# Fitting an antibody Fv to a DUF1249 protein

We begin with an antibody Fv modelled against a bacterial DUF1249 domain-containing protein, with loops from both chains meeting the target.

Target: MLPNILSDYLDRVEQAIQQCSNVYVERYEEEILTSKRANLRIRLRFNQTYLLEINEAIVVADNQLEFLDYRYHFQNEQNQLIFRYDSTPHFPNLPNFPYHKHLPDDVIASDKPEITQVLREAIEVLR

Starting design: VH: EVQLVQSGAEVKKPGESLKISCKGSGYTTNYYYIGWVRQMPGKGLEWMGYIFPGNSNTRYSEKFKVQVTISADKSISTAYLQWSSLKASDTAMYYCARYSVGIGEPPVFSVWGQGTLVTVSS VL: DIVMTQTPLSLSVTPGQPASISCRSSQSLLFLGDISLLHWYLQKPGQSPQLLIYEASNRASGVPDRFSGSGSGTDFTLKISRVEAEDVGVYYCMQDLQLPFTFGQGTKVEIK

In silico complex, binder last:
Amino acid sequence: MLPNILSDYLDRVEQAIQQCSNVYVERYEEEILTSKRANLRIRLRFNQTYLLEINEAIVVADNQLEFLDYRYHFQNEQNQLIFRYDSTPHFPNLPNFPYHKHLPDDVIASDKPEITQVLREAIEVLR
Amino acid sequence: EVQLVQSGAEVKKPGESLKISCKGSGYTTNYYYIGWVRQMPGKGLEWMGYIFPGNSNTRYSEKFKVQVTISADKSISTAYLQWSSLKASDTAMYYCARYSVGIGEPPVFSVWGQGTLVTVSS
Amino acid sequence: DIVMTQTPLSLSVTPGQPASISCRSSQSLLFLGDISLLHWYLQKPGQSPQLLIYEASNRASGVPDRFSGSGSGTDFTLKISRVEAEDVGVYYCMQDLQLPFTFGQGTKVEIK
């Protein structure tokens, strides 16, 4: 049985994705590793071509969600990067290391976005 | 410092062409939309359209779609608003604004140019 | 097009008194059942618009805490708890849920 904070979070993510228009869900996996630890792996196709991958490693600690790792990757129909947020430690000199956002020609510091903000950003690109 | 600097005020006659500019600096200019907003004398704000300079993706309000052309030159971080034939009813203040999509900020028009006054009279 | 309706269109306020501006949209502004995509701007006399409140209730950087936004869906309110002389100008609500982006008519705030 999962803690309410984790099960509520997983339900909120699923609900947000269900409300997206013109999205095909290629992969939706909630891997429960312990009662307080889950991996979330989602692949979404926007307009049958653009790909958004959502990966999170989640732990419940001190009655709060902590994200041990995350990766949100959005690419066009030619598999070219549009943006990616991740916590991979490749850029130690950026502010807020290791949290950063990749653009086609740049890498910038960025706090971890909420999944609804990632979905909004993908949708704005497609407008 | 993040800035949008617009070209200077214009006084034109009906039928003339015009291209006004909006130059961005202090940020990664090709990864933000630049929008154009009209304010007629004594009136409110109207969104005209926007452009993503990185790939020139452009969207218009239907009201303005055939009246103006929005373009950009990403090599000089500049967006443009252009009329092929001005009318007296084009007399207004024109603002450019940066639409912050996915750059550590909420998507919203957060940075505005100083405005370009366009006066079209006989 | 989403129509944004502001009330009142004009306010005269005694300094230090509260002010309240309403904005109503013709359609829900909820994005994915979560965030209302409604923003407030102030245009001071002779100046460009400036962001005050984004996503219904969040103050932009540098905006004093006497400004607050509330509401969700279709009905939104901007409140100024104590109006100061520098608050004079025209306030606009704006939606960016869908194209075309649309503004309210504006509410002119003046000091008595």

Numbering is sequential along each chain. Binder residues carry VH or VL, and all others are the target's. Every structure and binding effect we discuss is computed, not measured.

On a target helix, R120 forms salt bridges with VL E55 and VL D96, while VL F31, VL L37 and VH P107 pack around it. CDR-H3 reaches across E121 and E124 toward Y85 and K101, and both chains meet the terminal R127. This design is our first reference, the running best from which each mutant is made and against which it is judged.

## 1. VL L32T

With VL L32T, predicted affinity falls. The CDR-L1 leucine rests against A16, Q19, C20 and L119. Shorter, more polar threonine may cover that patch less well, but the mutant cannot be placed reliably. We keep leucine.

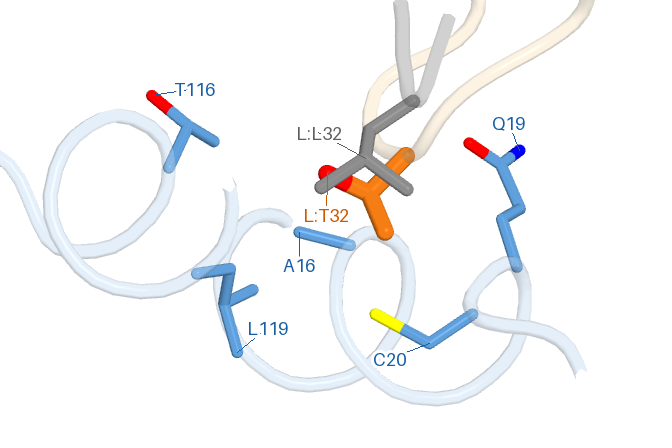
VL L32T, with the old side chain gray, the new one orange, and target A16, Q19, C20 and L119 blue. Only one of the repeated predictions is pictured each time, with dashes for its possible hydrogen bonds; the text goes by what most predictions agree on, which may be fewer bonds.

## 2. VL L99Y

VL L99Y is disfavored by the calculation, so the reference stands. This CDR-L3 leucine lies against R127. A bulky ring might crowd that spot, though we have no trustworthy pose to check.

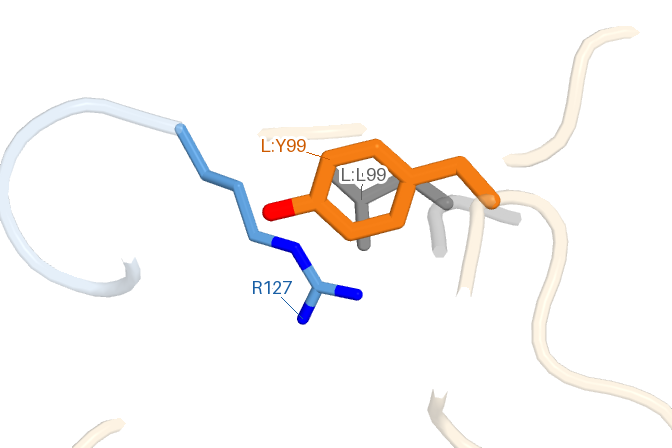
VL L99Y beside target R127.

## 3. VH Y99E + VH G102A

The pair VH Y99E + VH G102A is inferior by the score and is dropped. In the reference's CDR-H3, the tyrosine contacts E124 and the glycine backbone hydrogen-bonds to Y85 and K101. Glutamate could repel E124, or alanine could strain the loop. The mutant's placement is uncertain, and we cannot separate the two effects.

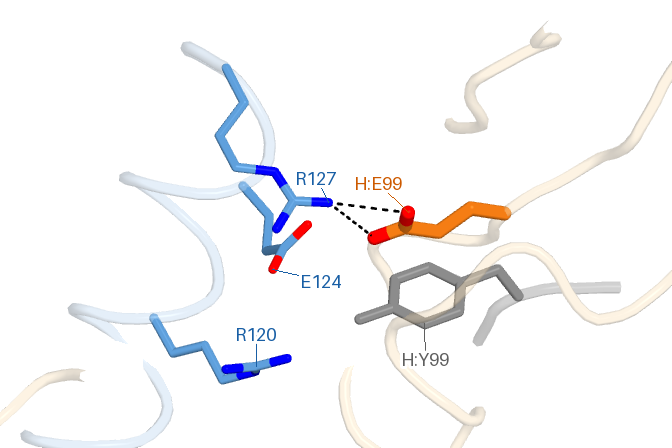
VH Y99E near target R120, E124 and R127.

## 4. VL D96W

Predicted binding is reduced by VL D96W. The CDR-L3 aspartate pairs with R120, and its backbone bonds to R127. No dependable pose emerges, but trading a complementary charge for a large neutral ring is a plausible cost. Aspartate stays.

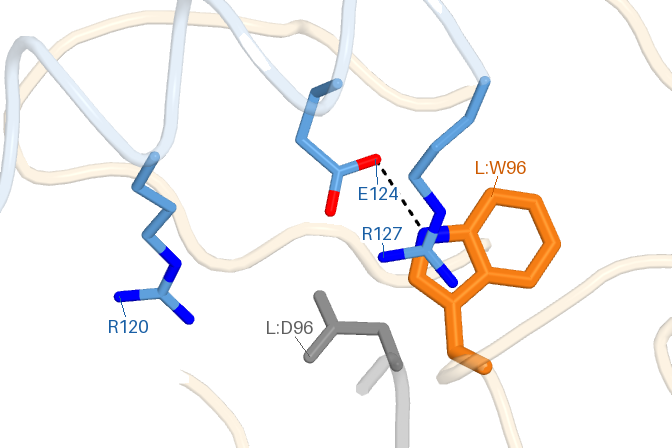
VL D96W with target R120, E124 and R127.

## 5. VH R59Y + VL E55D

The calculation disfavors VH R59Y + VL E55D, and we keep neither. The CDR-H2 arginine lies along R127 and bonds to its backbone, while the CDR-L2 glutamate pairs with R120. Aspartate may be too short, or tyrosine may lose the backbone bond; the modelled complex is too uncertain to say.

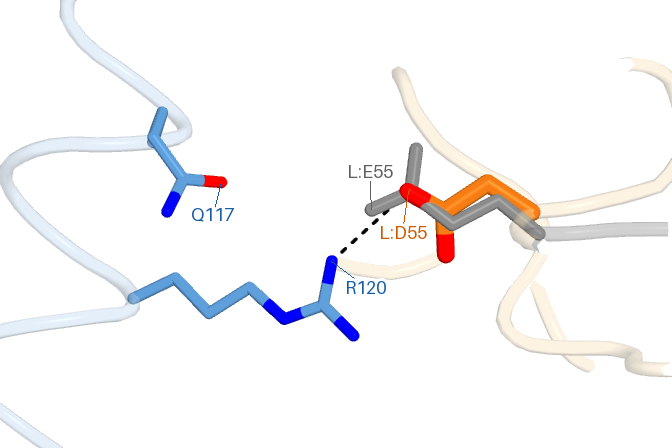
VL E55D near target Q117 and R120.

## 6. VH P107I

With VH P107I, predicted affinity rises, giving us a new reference. This CDR-H3 position keeps its backbone hydrogen bond and packing with R120, and now also touches E121 and E124. Long charged side chains have nonpolar stems, and isoleucine probably covers more of them. Elsewhere, VL I35 gains contact with Q117, while VH Y31 shifts from L103 to I82.

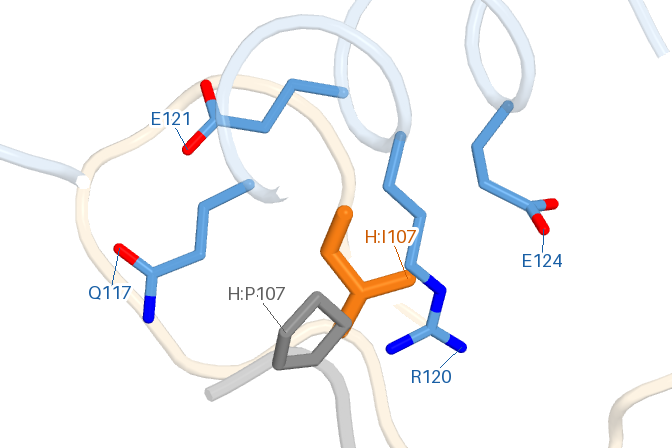
VH P107I with target Q117, R120, E121 and E124.

## 7. VL L32T

On this reference, VL L32T leaves predicted binding about the same. Threonine gives up L119 but hydrogen-bonds to the A16 backbone, perhaps an even trade. We retain leucine. Compare the first mutant: a replacement's effect can depend on the design around it.

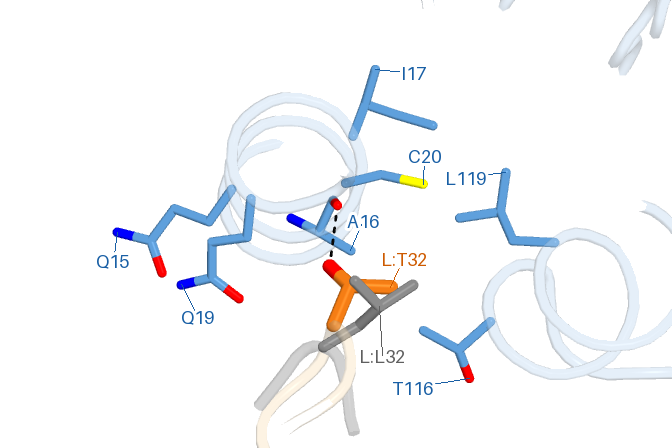
VL L32T among target A16, Q19, C20 and L119.

## 8. VH G102S + VH I103V

VH G102S + VH I103V is superior by the score, and both carry forward. Serine hydrogen-bonds to K101, as the glycine backbone did. Where isoleucine only grazed the target, valine nestles against Y85, P113 and Q117, its backbone bonding to Y85 and E121. The smaller side chain may let CDR-H3 settle closer, but neither replacement is tested alone.

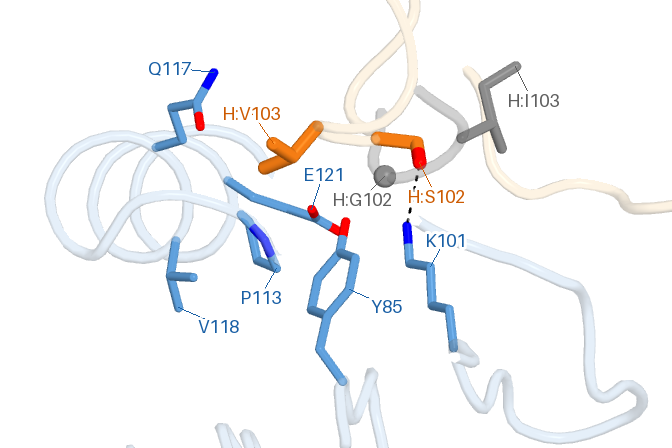
VH G102S + VH I103V near target Y85, K101, P113, Q117 and E121, with the old binder laid onto the new pose.

## 9. VL L32I

Predicted affinity holds roughly level with VL L32I, so the reference stays. Isoleucine covers the leucine's patch and adds A16, while VL D34 loses a hydrogen bond to T116. The two isomers seem interchangeable here.

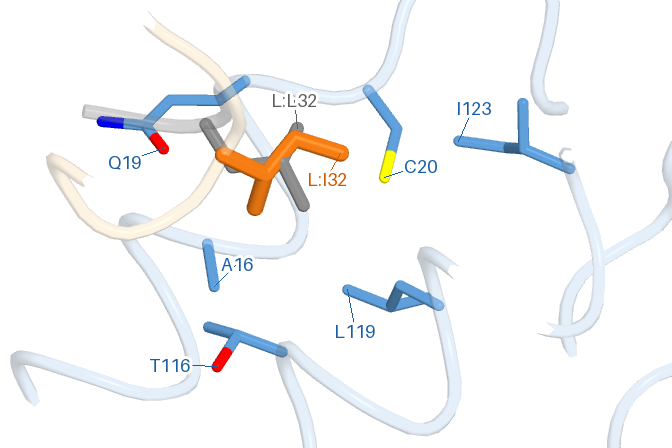
VL L32I against target A16, Q19, C20 and L119.

## 10. VH G104N

VH G104N is about even by the score and is not adopted. The CDR-H3 glycine scarcely reaches Y85, whereas asparagine hydrogen-bonds to K101 and S110. These contacts do not explain the tie; possibly the bonds only repay the cost of removing water from polar groups.

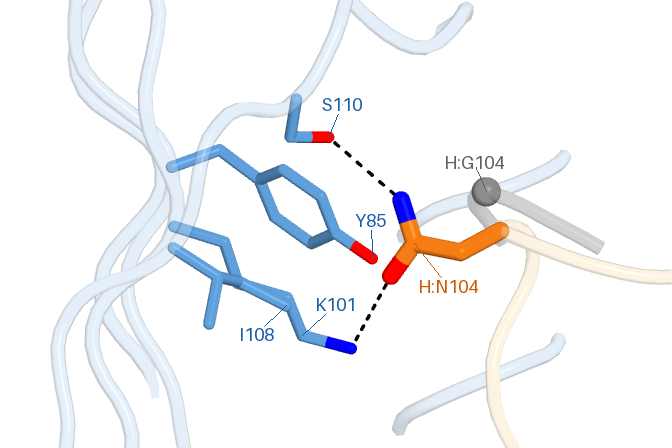
VH G104N with target Y85, K101 and S110.

## 11. VH S102I + VH V103I + VH G104R + VL F101I

Predicted affinity falls sharply with VH S102I + VH V103I + VH G104R + VL F101I, and we discard the set. VH I102 meets I82 and L103, and VH R104 meets I108. However, VH I103 loses the valine's packing and backbone bonds, and VL I101 loses a faint touch on R127. Larger side chains may unseat CDR-H3, though no single replacement can be blamed.

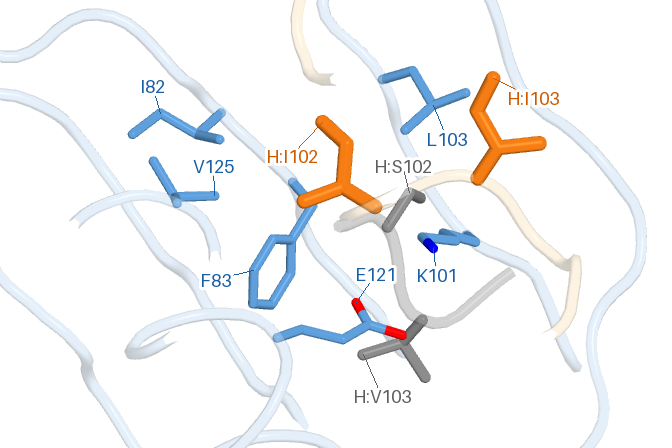
VH S102I + VH V103I near target I82, K101, L103 and E121, with the old binder laid onto the new pose.

## 12. VH Y33K

The calculation favors VH Y33K, which becomes the reference. Like tyrosine, this CDR-H1 lysine bonds to the E124 backbone, but it adds packing and a salt bridge with that residue. The pairing probably outweighs the nearby like charge of R127. Meanwhile, VH Y50 picks up R127 and VH F52 meets V125, although VH V103 loses its bond to Y85.

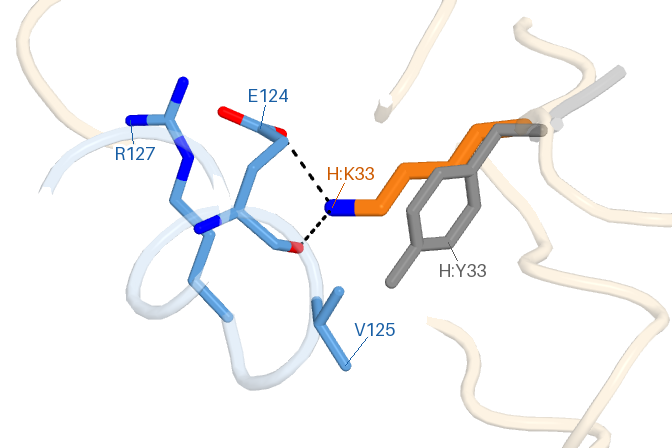
VH Y33K beside target E124, V125 and R127.

## 13. VH Y99R + VH G104N + VL L32I + VL F101L

Predicted binding is improved by VH Y99R + VH G104N + VL L32I + VL F101L, and we adopt all four. Tyrosine touched E124 and bonded to R127; arginine instead forms a salt bridge with E124, despite lying near R127. VH N104 bonds to Y85, K101 and S110, and VL I32 trades L119 for T116. VL L101 eases away from R127, which gains a salt bridge with VL D96.

VH G104N and VL L32I were each neutral on an earlier reference, so the new charge pairs are a tempting explanation. Still, the credit belongs to the group.

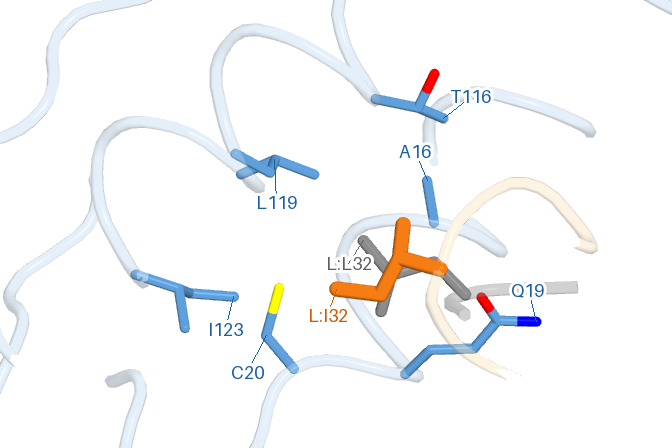
VL L32I among target A16, Q19, C20 and T116.

## 14. VL L97F

VL L97F leaves predicted binding essentially unchanged. Both side chains merely brush R127 from CDR-L3, so the ring apparently finds little to hold. We keep leucine.

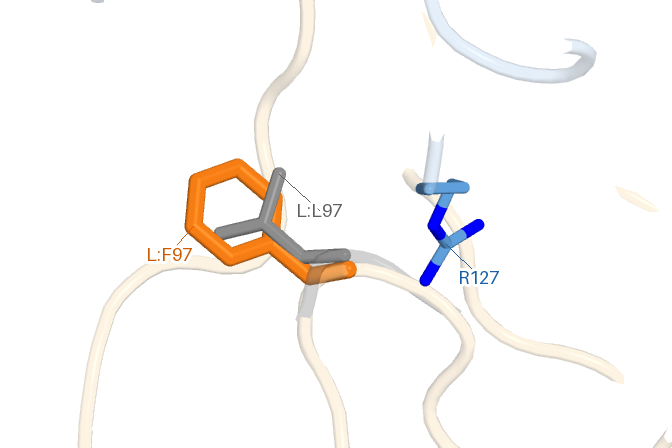
VL L97F near target R127.

## The resulting design and its lessons

Mutant 13 is the overall best, far superior to the start by the score, with a confidently predicted interface. It carries VH Y33K + Y99R + G102S + I103V + G104N + P107I and VL L32I + F101L.

Final design: VH: EVQLVQSGAEVKKPGESLKISCKGSGYTTNYYKIGWVRQMPGKGLEWMGYIFPGNSNTRYSEKFKVQVTISADKSISTAYLQWSSLKASDTAMYYCARRSVSVNEPIVFSVWGQGTLVTVSS VL: DIVMTQTPLSLSVTPGQPASISCRSSQSLLFIGDISLLHWYLQKPGQSPQLLIYEASNRASGVPDRFSGSGSGTDFTLKISRVEAEDVGVYYCMQDLQLPLTFGQGTKVEIK

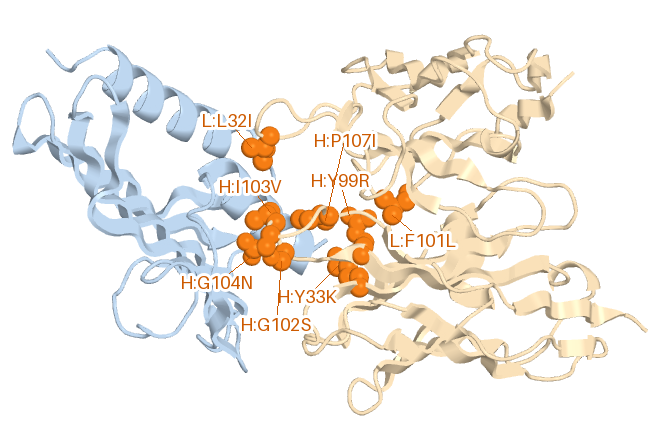
The whole final complex, with the target pale blue, the binder pale orange, and side chains that differ from the start as orange spheres.

So what does this target want? The predictions favor complementary charges along its terminal helix and tail: VH K33 and VH R99 at E124, VL E55 at R120, and VL D96 at R127. They also favor nonpolar cover for that helix, from VH V101, VH V103, VH I107 and VL F31, with VH Y50 and VL L99 against R127.

Near K101, the favored design uses small polar side chains, VH S102 and VH N104, although extra hydrogen bonds alone need not raise predicted affinity. VL position 32 accepts leucine or isoleucine, while tolerance for threonine depends on the background.

The predictions argue against large aromatics at VL positions 96 and 99. More tentatively, since these replacements came in groups, they discourage an acid facing E124 and added bulk across VH positions 102 to 104.